Biochemist: The target is the phage gp6-like head-tail connector protein from Clostridia: MAYATYDFYQESFGGNAISQADFDRFAKRASEYLDLVTHGRAAFYWDDEDLVKKACCAVAEAIKINEEGGGVVAESVGKITRNYAAGITNTPNEEERLSIAVCRYLLPTGLLYLGV

The starting binder is a nanobody, numbered sequentially along its chain: QLQLVESGGGLVQPGGSLRLSCEASGSTLRIIIMAWYRQAPGKQRELVAWIDNGGETQYADSVKGRFTISRDNAKNTVYLQMNSLRPEDTAIYYCAAVQVIRGLLAIHWGKGTPVTVSS

Predicted complex (target, then binder):
């Protein structure tokens, strides 16, 4: 079960990076990640339900980017960093891309305040 | 062991300006987002603005056009330029920093710096 539907993705989030055929797969994975980082509390957030749905859409897009080689710049392989172009500085790695997507929509909610 | 130290708060007249600073130290892990929150007496803490490590920003509607967040990654410092201040901006302003630790988000809080906007 995913927090966002394709209709919400297209109409409310305004997303166009994920096809209808693929959306449920990425949205399910995104919803699992939201449950992980909120310790299941995202499912019970009532103050603004659109924030959780938008977070799901943003994370789904981030997962798709990661899957399609967005993490090909291999920062995580032996701590070797390669400069492929002058613009690589401050490019998020795969883990950071997911985390920034979550934060964009869930930082206002208080769902992320568990610390590690 | 990440430490956040805010500065720049104080008393200011309506229409005035303040610049808040927050310096992060004590950790070698990347800070992916730095943010300012505020909490007025009797109210919940609310997000004011954030900036990610790529320079993308977002603002609460109540401060858009008046506040500007910026970041100096070399100094691990975030700034909040607050212009056209109003009495409703009176609050304790908190710096926050987000790190990813073993796949989980860790949010670190400063102690806060008080801002009072009063005639």
């Amino acid at each position: 079960m995913a927090y966002a539907t394709y209709d919400f993705y297209q109409e409310s989030f305004g997303g166009n990076a994920i096809s209808q055929a693929d959306f449920d797969r990425f949205a399910k994975r995104a919803s699992e990640y939201l449950d992980l980082v909120t310790h299941g509390r995202a499912a019970f957030y009532w103050d603004d339900e659109d924030l959780v749905k938008k977070a799901c859409c943003a994370v789904a897009e981030a997962i798709k980017i990661n899957e399609e080689g967005g993490g090909v710049v291999a920062e995580s392989v032996g701590k070797i960093t390669r400069n492929y172009a002058a613009g690589i500085t401050n490019t998020p790695n795969e883990e950071e891309r997911l985390s920034i997507a979550v934060c964009r929509y869930l930082l206002p909610t208080g769902l992320l305040y568990l610390g590690v | 062991q990440l430490q956040l130290v805010e500065s720049g708060g104080g008393l200011v007249q309506p229409g005035g300006s303040l610049r808040l600073s927050c310096e992060a130290s004590g950790s070698t892990l990347r800070i992916i987002i730095m943010a300012w929150y505020r909490q007025a007496p009797g109210k919940q803490r609310e997000l004011v603005a954030w900036i990610d490590n790529g320079g993308e920003t977002q603002y609460a509607d109540s401060v858009k056009g008046r506040f500007t967040i910026s970041r100096d990654n070399a100094k691990n410092t975030v700034y909040l330029q607050m212009n056209s201040l109003r009495p409703e901006d009176t609050a304790i302003y908190y710096c926050a920093a987000v790190q990813v630790i073993r796949g989980l988000l860790a949010i670190h809080w400063g102690k806060g710096t008080p801002v009072t906007v009063s005639s």

Structural biologist: All structures here, and all verdicts on whether binding rises, falls or holds, are computed rather than measured.

Biochemist: What happens to binding if we change the binder's isoleucine 107 to leucine, in CDR3?

Structural biologist: Ile107 rests against the target's Leu112 and Tyr113. Predicted binding is roughly unchanged, so the starting design remains the parent sequence. Leucine keeps only the Tyr113 contact, which suggests some latitude in side-chain shape here.

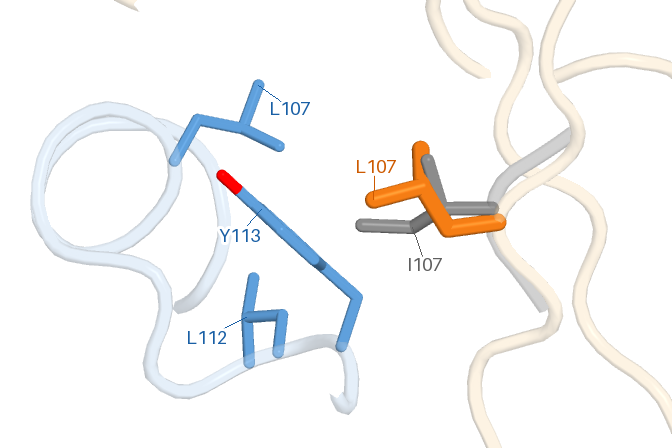
Isoleucine 107 to leucine, with the old side chain gray, the new one orange, and target Leu107, Leu112 and Tyr113 blue. Here and below, any dashes link polar atoms that lie close in one sampled model; some don't hold up in repeat predictions, and the text doesn't count them.

Biochemist: Suppose I introduce valine 98 to arginine, valine 100 to threonine and leucine 105 to threonine, all in CDR3. What happens?

Structural biologist: Val98 grazes target Cys103 and Leu107, Val100 lies against target Glu95, and Leu105 meets target Ser99 and Leu112. Predicted binding decreases sharply, and the mutant cannot be placed reliably. Putting charged or polar groups at three hydrophobic positions probably spoils the packing.

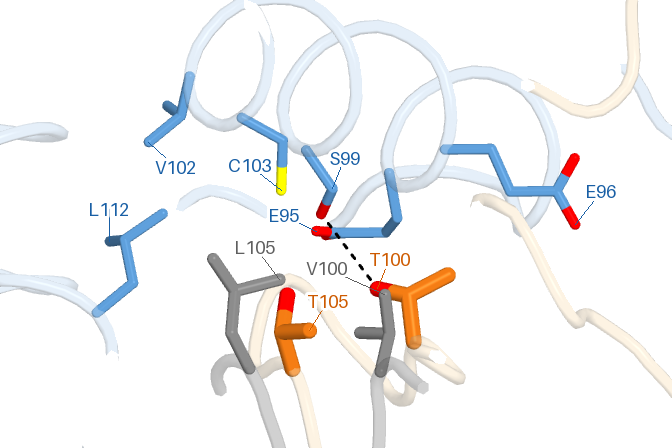
Leucine 105 to threonine and valine 100 to threonine, with target Glu95, Ser99 and Leu112.

Biochemist: What would you expect alanine 106 to leucine to do, if anything?

Structural biologist: This CDR3 alanine has no lasting contact with the target. I would expect essentially no effect on binding. Leucine finds no steady partner either, so its extra hydrophobic surface apparently goes unused.

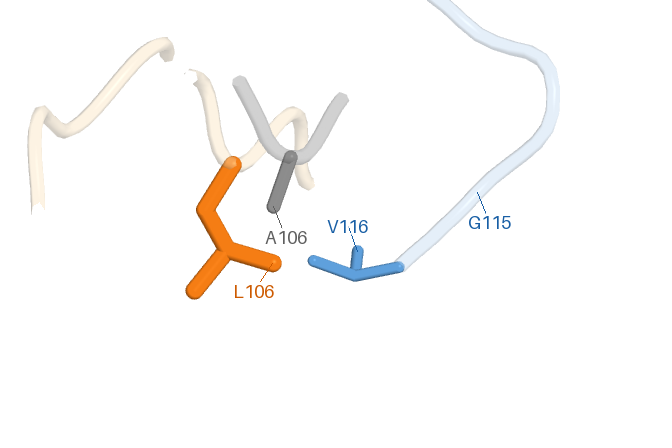
Alanine 106 to leucine, with target Gly115 and Val116.

Biochemist: What is the expected outcome of arginine 30 to serine and isoleucine 32 to leucine in CDR1, plus arginine 102 to lysine in CDR3?

Structural biologist: Arg30 forms a salt bridge with target Glu96, Ile32 sits on target Glu96, Ser99 and Ile100, and Arg102 brushes target Glu95. Binding is expected to stay about the same. Leucine and lysine preserve their predecessors' contacts, while serine loses the bridge, which therefore seems dispensable.

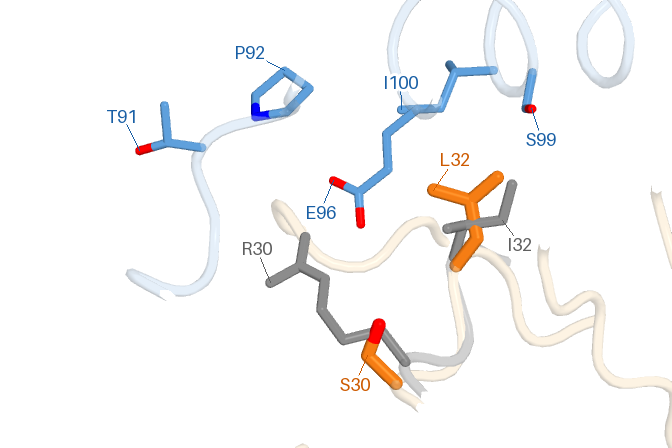
Isoleucine 32 to leucine and arginine 30 to serine, with target Glu96, Ser99 and Ile100.

Biochemist: How is recognition altered by tryptophan 50 to glutamate and asparagine 53 to aspartate in CDR2, with arginine 102 to tyrosine?

Structural biologist: Trp50 lies across target Arg104 and Leu107. Asn53 only skims target Asn90, Glu96 and Ile100, as Arg102 does Glu95. Predicted recognition worsens, with no dependable arrangement of the complex. Losing the broad indole ring may contribute, but the mutations cannot be separated.

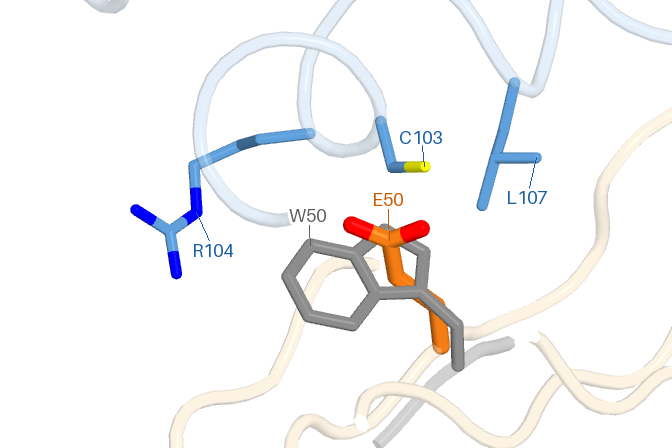
Tryptophan 50 to glutamate, with target Cys103, Arg104 and Leu107.

Biochemist: In the model, does isoleucine 33 to phenylalanine, with tryptophan 50 to glutamine, tighten or loosen the complex?

Structural biologist: Ile33, in CDR1, touches target Cys103 and Leu107, and Trp50 covers target Arg104 and Leu107. The modelled complex is about as tight as before. Phenylalanine additionally reaches target Ile100 and Arg104, while glutamine keeps the Leu107 contact and hydrogen-bonds to the Arg104 backbone. Contacts elsewhere come and go. The new ring may make up for the lost one.

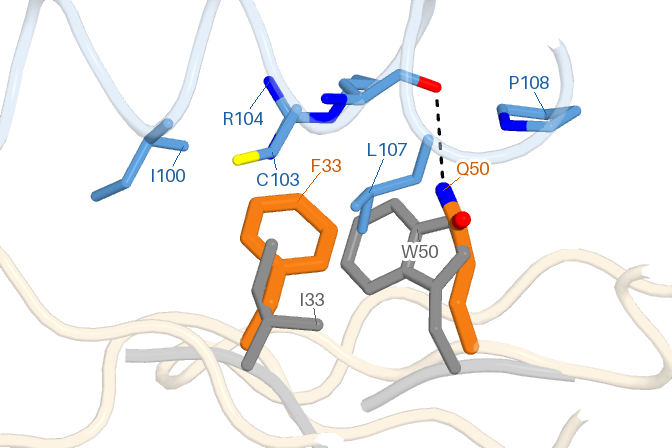
Isoleucine 33 to phenylalanine and tryptophan 50 to glutamine, with target Ile100, Cys103, Arg104 and Leu107.

Biochemist: What happens if we go with leucine 104 to isoleucine, in CDR3?

Structural biologist: Leu104 leans on target Leu36. Nothing much happens to predicted binding. Isoleucine holds no steady contact, so that hydrophobic touch probably contributes little.

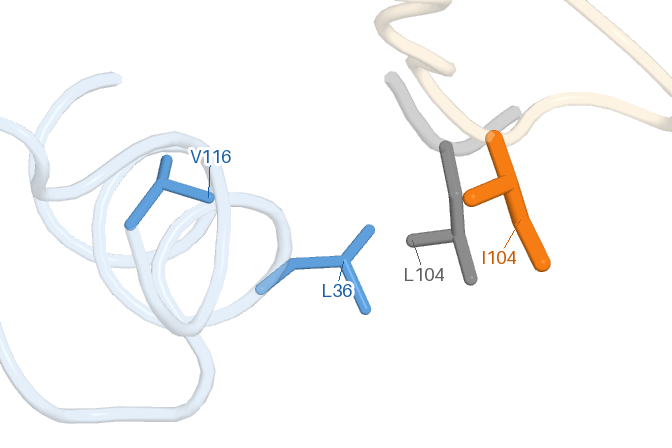
Leucine 104 to isoleucine, with target Leu36 and Val116.

Biochemist: Say I introduce valine 100 to phenylalanine and arginine 102 to tyrosine. How does binding respond?

Structural biologist: Both original residues meet target Glu95, the arginine only lightly. Predicted binding decreases, and no trustworthy structure emerges. Two aromatic rings may fit poorly beside this acidic stretch of helix. Tyrosine 102 also appears in an earlier losing mutant, though never alone.

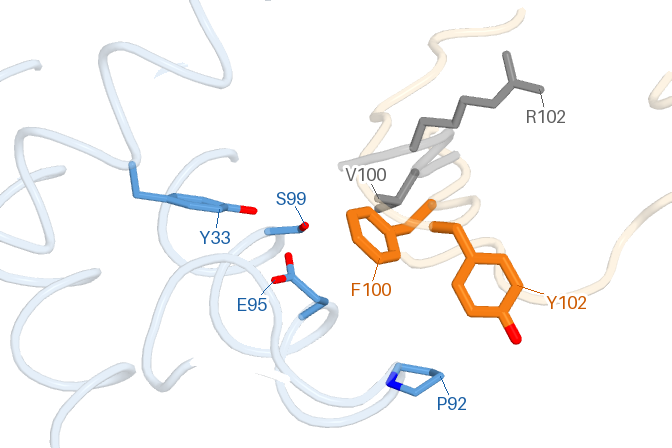
Valine 100 to phenylalanine and arginine 102 to tyrosine, with target Tyr33, Pro92, Glu95 and Ser99.

Biochemist: What would you expect from isoleucine 33 to tryptophan, leucine 105 to valine and alanine 106 to tyrosine?

Structural biologist: Ile33 contacts target Cys103 and Leu107, Leu105 contacts target Ser99 and Leu112, and Ala106 has no steady partner. I would expect much weaker binding. The mutant's placement is uncertain, but tryptophan may overfill a space that accepts phenylalanine, and the CDR3 mutations could add to the cost.

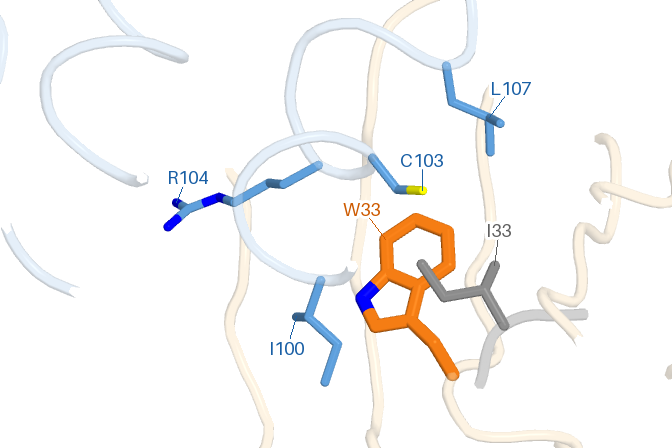
Isoleucine 33 to tryptophan, with target Ile100, Cys103, Arg104 and Leu107.

Biochemist: What outcome is expected for tryptophan 50 to glutamine, glutamine 58 to tyrosine and isoleucine 101 to methionine?

Structural biologist: In CDR2, Trp50 rests on target Arg104 and Leu107, and Gln58 just reaches that arginine. Ile101, in CDR3, has no stable contact. The prediction is diminished binding. Gln50 and Tyr58 both meet target Arg104, Tyr58 hydrogen-bonds to target Tyr105, and Met101 grazes target Val116. However, the binder shifts. Despite some fresh packing, its Ile33 leaves target Leu107, its framework Tyr37 loses a hydrogen bond to that residue's backbone, and its Leu47 leaves target Pro108. Those losses plausibly outweigh the gains.

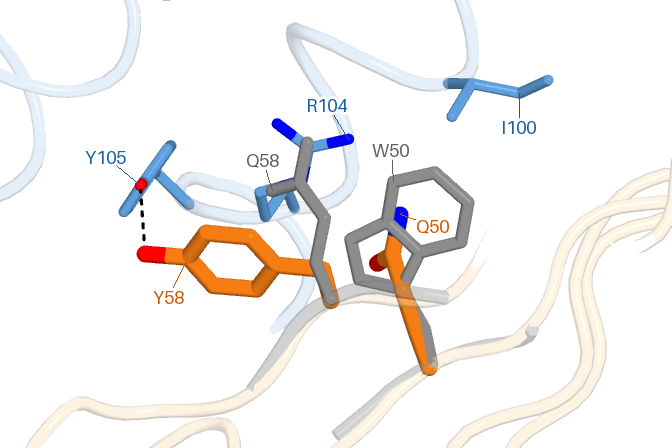
Tryptophan 50 to glutamine and glutamine 58 to tyrosine, with target Ile100, Arg104 and Tyr105, and the old binder overlaid on the new pose.

Biochemist: How do arginine 30 to glutamate and isoleucine 32 to leucine alter recognition?

Structural biologist: Arg30 pairs with target Glu96, and Ile32 touches target Glu96, Ser99 and Ile100. Predicted recognition is essentially unchanged. Leucine keeps that packing, while glutamate puts a like charge beside Glu96. Perhaps water screens the repulsion.

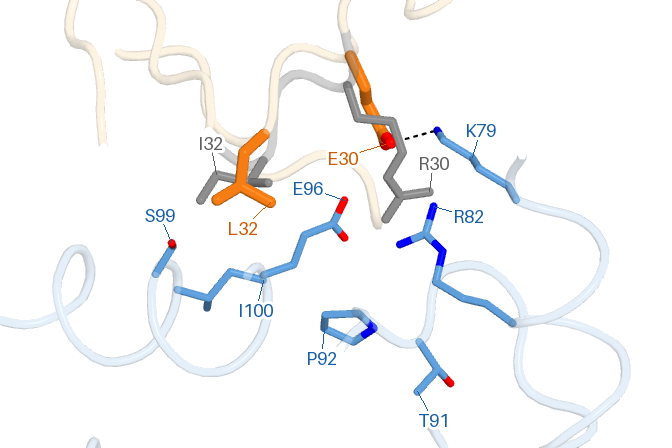
Isoleucine 32 to leucine and arginine 30 to glutamate, with target Glu96, Ser99 and Ile100.

Biochemist: Do isoleucine 33 to arginine and glutamine 58 to aspartate tighten or loosen the modelled complex?

Structural biologist: Ile33 nestles against target Cys103 and Leu107, while Gln58 skims target Arg104. The modelled complex loosens greatly, leaving no reliable contacts to inspect. A likely cause is the cost of stripping water from arginine on a hydrophobic patch, although the aspartate may share the blame.

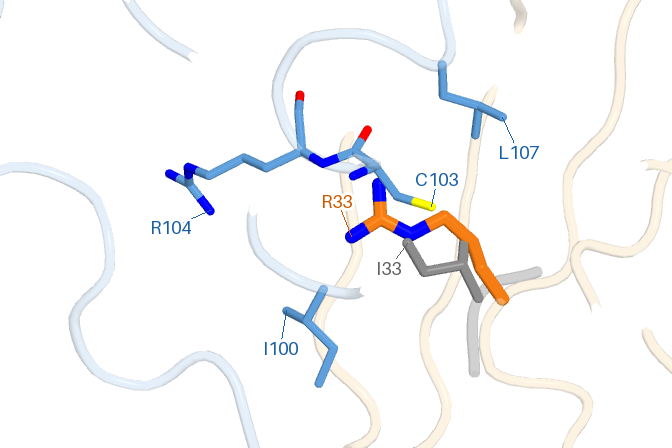
Isoleucine 33 to arginine, with target Ile100, Cys103, Arg104 and Leu107.

Biochemist: What happens with isoleucine 32 to lysine and glycine 54 to glutamate?

Structural biologist: Ile32 lies along the target helix at Glu96, Ser99 and Ile100, and Gly54, in CDR2, brushes target Asn90. Predicted binding gets weaker, with no clear docking position. Lysine may be a poor substitute for hydrophobic packing, or CDR2 may need glycine's flexibility.

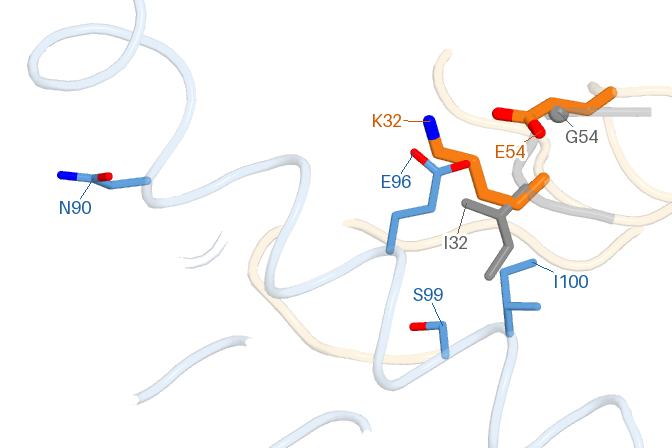
Isoleucine 32 to lysine and glycine 54 to glutamate, with target Asn90, Glu96, Ser99 and Ile100.

Biochemist: Suppose I introduce glycine 103 to arginine and isoleucine 107 to valine, both in CDR3. What happens?

Structural biologist: Gly103 hydrogen-bonds through its backbone to target Glu95, and Ile107 touches target Leu112 and Tyr113. Predicted binding increases, and this mutant becomes the parent sequence. Valine keeps both contacts, while arginine only grazes target Tyr33, Leu36, Val37 and Glu95. These contacts do not explain the gain.

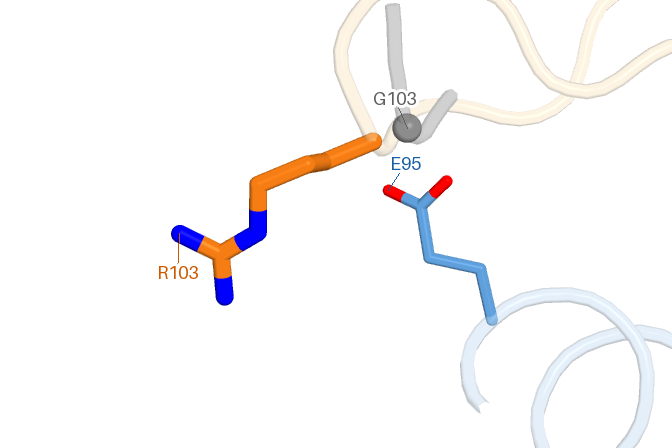
Glycine 103 to arginine, with target Glu95.

Biochemist: What would you expect leucine 105 to phenylalanine and valine 107 to leucine to do?

Structural biologist: Leu105 now contacts target Val37, Ser99 and Leu112, and Val107 contacts target Leu112 and Tyr113. I would expect them to weaken binding greatly. Phenylalanine adds target Val102 and Cys103, and the new leucine trades target Leu112 for target Leu107. The binder shifts, gaining CDR2 contacts, but its Ile33, Tyr37 and Leu47 lose their hold on target Leu107. Since leucine is tolerated at binder position 107 in the starting design, I suspect the bulky ring pushes the binder out of place.

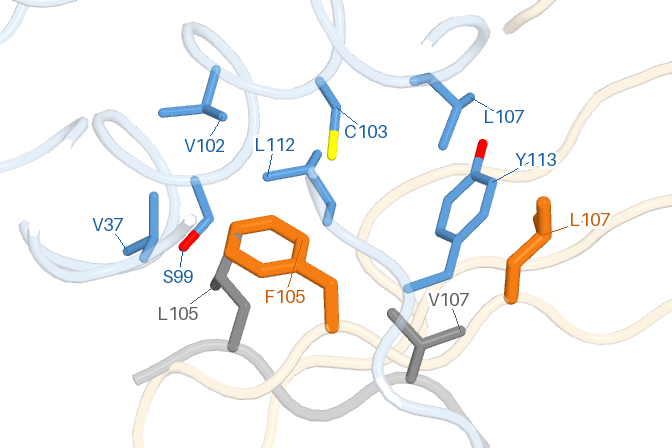
Leucine 105 to phenylalanine and valine 107 to leucine, with target Val102, Cys103, Leu107, Leu112 and Tyr113.

Biochemist: What is the expected outcome of leucine 105 to proline?

Structural biologist: That leucine again starts against target Val37, Ser99 and Leu112. Improved binding is predicted, and proline joins the parent sequence. It gives up the Leu112 contact, but binder Val98 now packs against target Cys103, Val100 meets target Glu96, and Arg103 forms a salt bridge with target Glu95. Proline's compact ring restricts the backbone and may help seat the rest of CDR3.

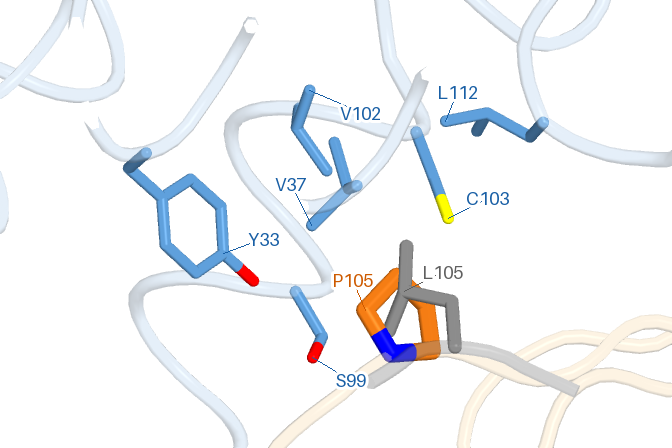
Leucine 105 to proline, with target Val37, Ser99, Cys103 and Leu112.

Biochemist: How do leucine 29 to glutamate, aspartate 52 to threonine and arginine 103 to glycine alter recognition?

Structural biologist: Leu29, in CDR1, has no steady contact, Asp52, in CDR2, skims target Ile100, and Arg103 packs and pairs with target Glu95. Predicted recognition improves, so all three enter the parent sequence. Glu29 remains unengaged, Thr52 still skims Ile100, and Gly103 brushes target Glu95 and Ser99. Binder Arg30 now bridges to Glu95 and trades a hydrogen bond to the backbone of target Thr89 for one to Pro92, which it also lies against. Binder Val100 loses its packing on Glu96. Arg30 may be compensating for the removed arginine, but no single mutation can take the credit.

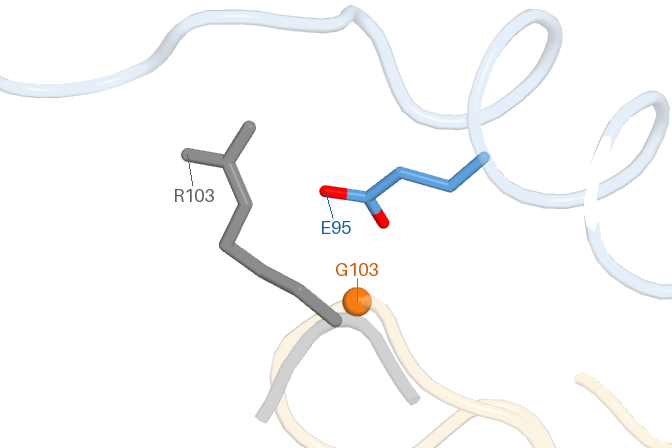
Arginine 103 to glycine, with target Glu95.

Biochemist: Do valine 100 to glutamine, glycine 103 to histidine and proline 105 to aspartate tighten or loosen the complex?

Structural biologist: Val100 and Gly103 lightly touch the target helix around Glu95 and Ser99, while Pro105 sits on target Val37 and Ser99. The modelled complex becomes far looser and has no well-defined geometry. Aspartate removes proline's constraint and brings negative charge toward a hydrophobic and acidic surface, which could account for part of that.

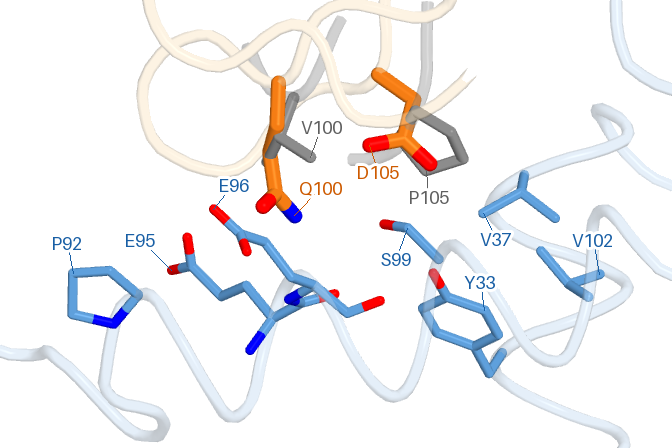
Proline 105 to aspartate and valine 100 to glutamine, overlaid on the parent's pose, with target Val37, Glu95, Glu96 and Ser99.

Biochemist: What happens if we go with arginine 30 to lysine, isoleucine 32 to valine and valine 100 to leucine?

Structural biologist: Arg30 engages target Pro92, Glu95 and Glu96, Ile32 covers target Glu96, Ser99 and Ile100, and Val100 grazes the same helix. Predicted binding is roughly unchanged, so the parent sequence stays. Lysine has no steady contact and Val32 keeps only target Glu96, but Leu100 packs against both glutamates and binder Thr52 against target Ile100. The gains may offset the losses.

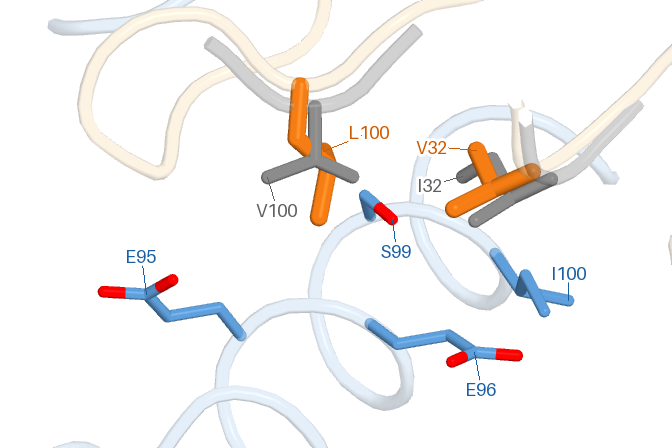
Isoleucine 32 to valine and valine 100 to leucine, with target Glu95, Glu96, Ser99 and Ile100.

Biochemist: Which design is best overall?

Structural biologist: The one carrying leucine 29 to glutamate, aspartate 52 to threonine, leucine 105 to proline and isoleucine 107 to valine, with glycine back at 103. Its interface is confidently modelled, and it is predicted to be far better than the start: QLQLVESGGGLVQPGGSLRLSCEASGSTERIIIMAWYRQAPGKQRELVAWITNGGETQYADSVKGRFTISRDNAKNTVYLQMNSLRPEDTAIYYCAAVQVIRGLPAVHWGKGTPVTVSS

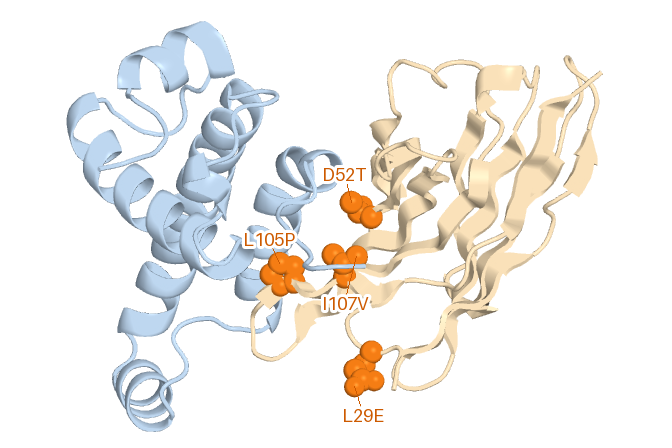
The whole final complex, with the target pale blue, the binder pale orange and side chains that differ from the start as orange spheres.

Biochemist: So what does this target want from a binder?

Structural biologist: The predictions favor a mostly hydrophobic face along the target helix from Glu96 to Pro108. Binder Ile33, Leu47, Trp50 and Val98 surround target Leu107, and binder Tyr37 hydrogen-bonds to its backbone. Both mutants that shift and lose this bond fare worse. Binder Val107, Trp109 and Arg45 cover the target loop at Leu112, Tyr113 and Val116.

On the binder, the favored side chains are aliphatic at 32, 100 and 107, and proline at 105, the only improvement isolated by a single mutation. Position 33 suits isoleucine, or phenylalanine alongside glutamine 50. Binder Arg30 forms salt bridges with target Glu95 and Glu96, as binder Glu56 does with target Arg104, though Arg30 appears replaceable.

The predictions disfavor positive charge at binder positions 32 and 33, glutamate at 50, tryptophan at 33, aromatic rings at 100 and 102, and polar or bulky residues at 105. Each of those warnings comes from combined mutations, so each remains an inference.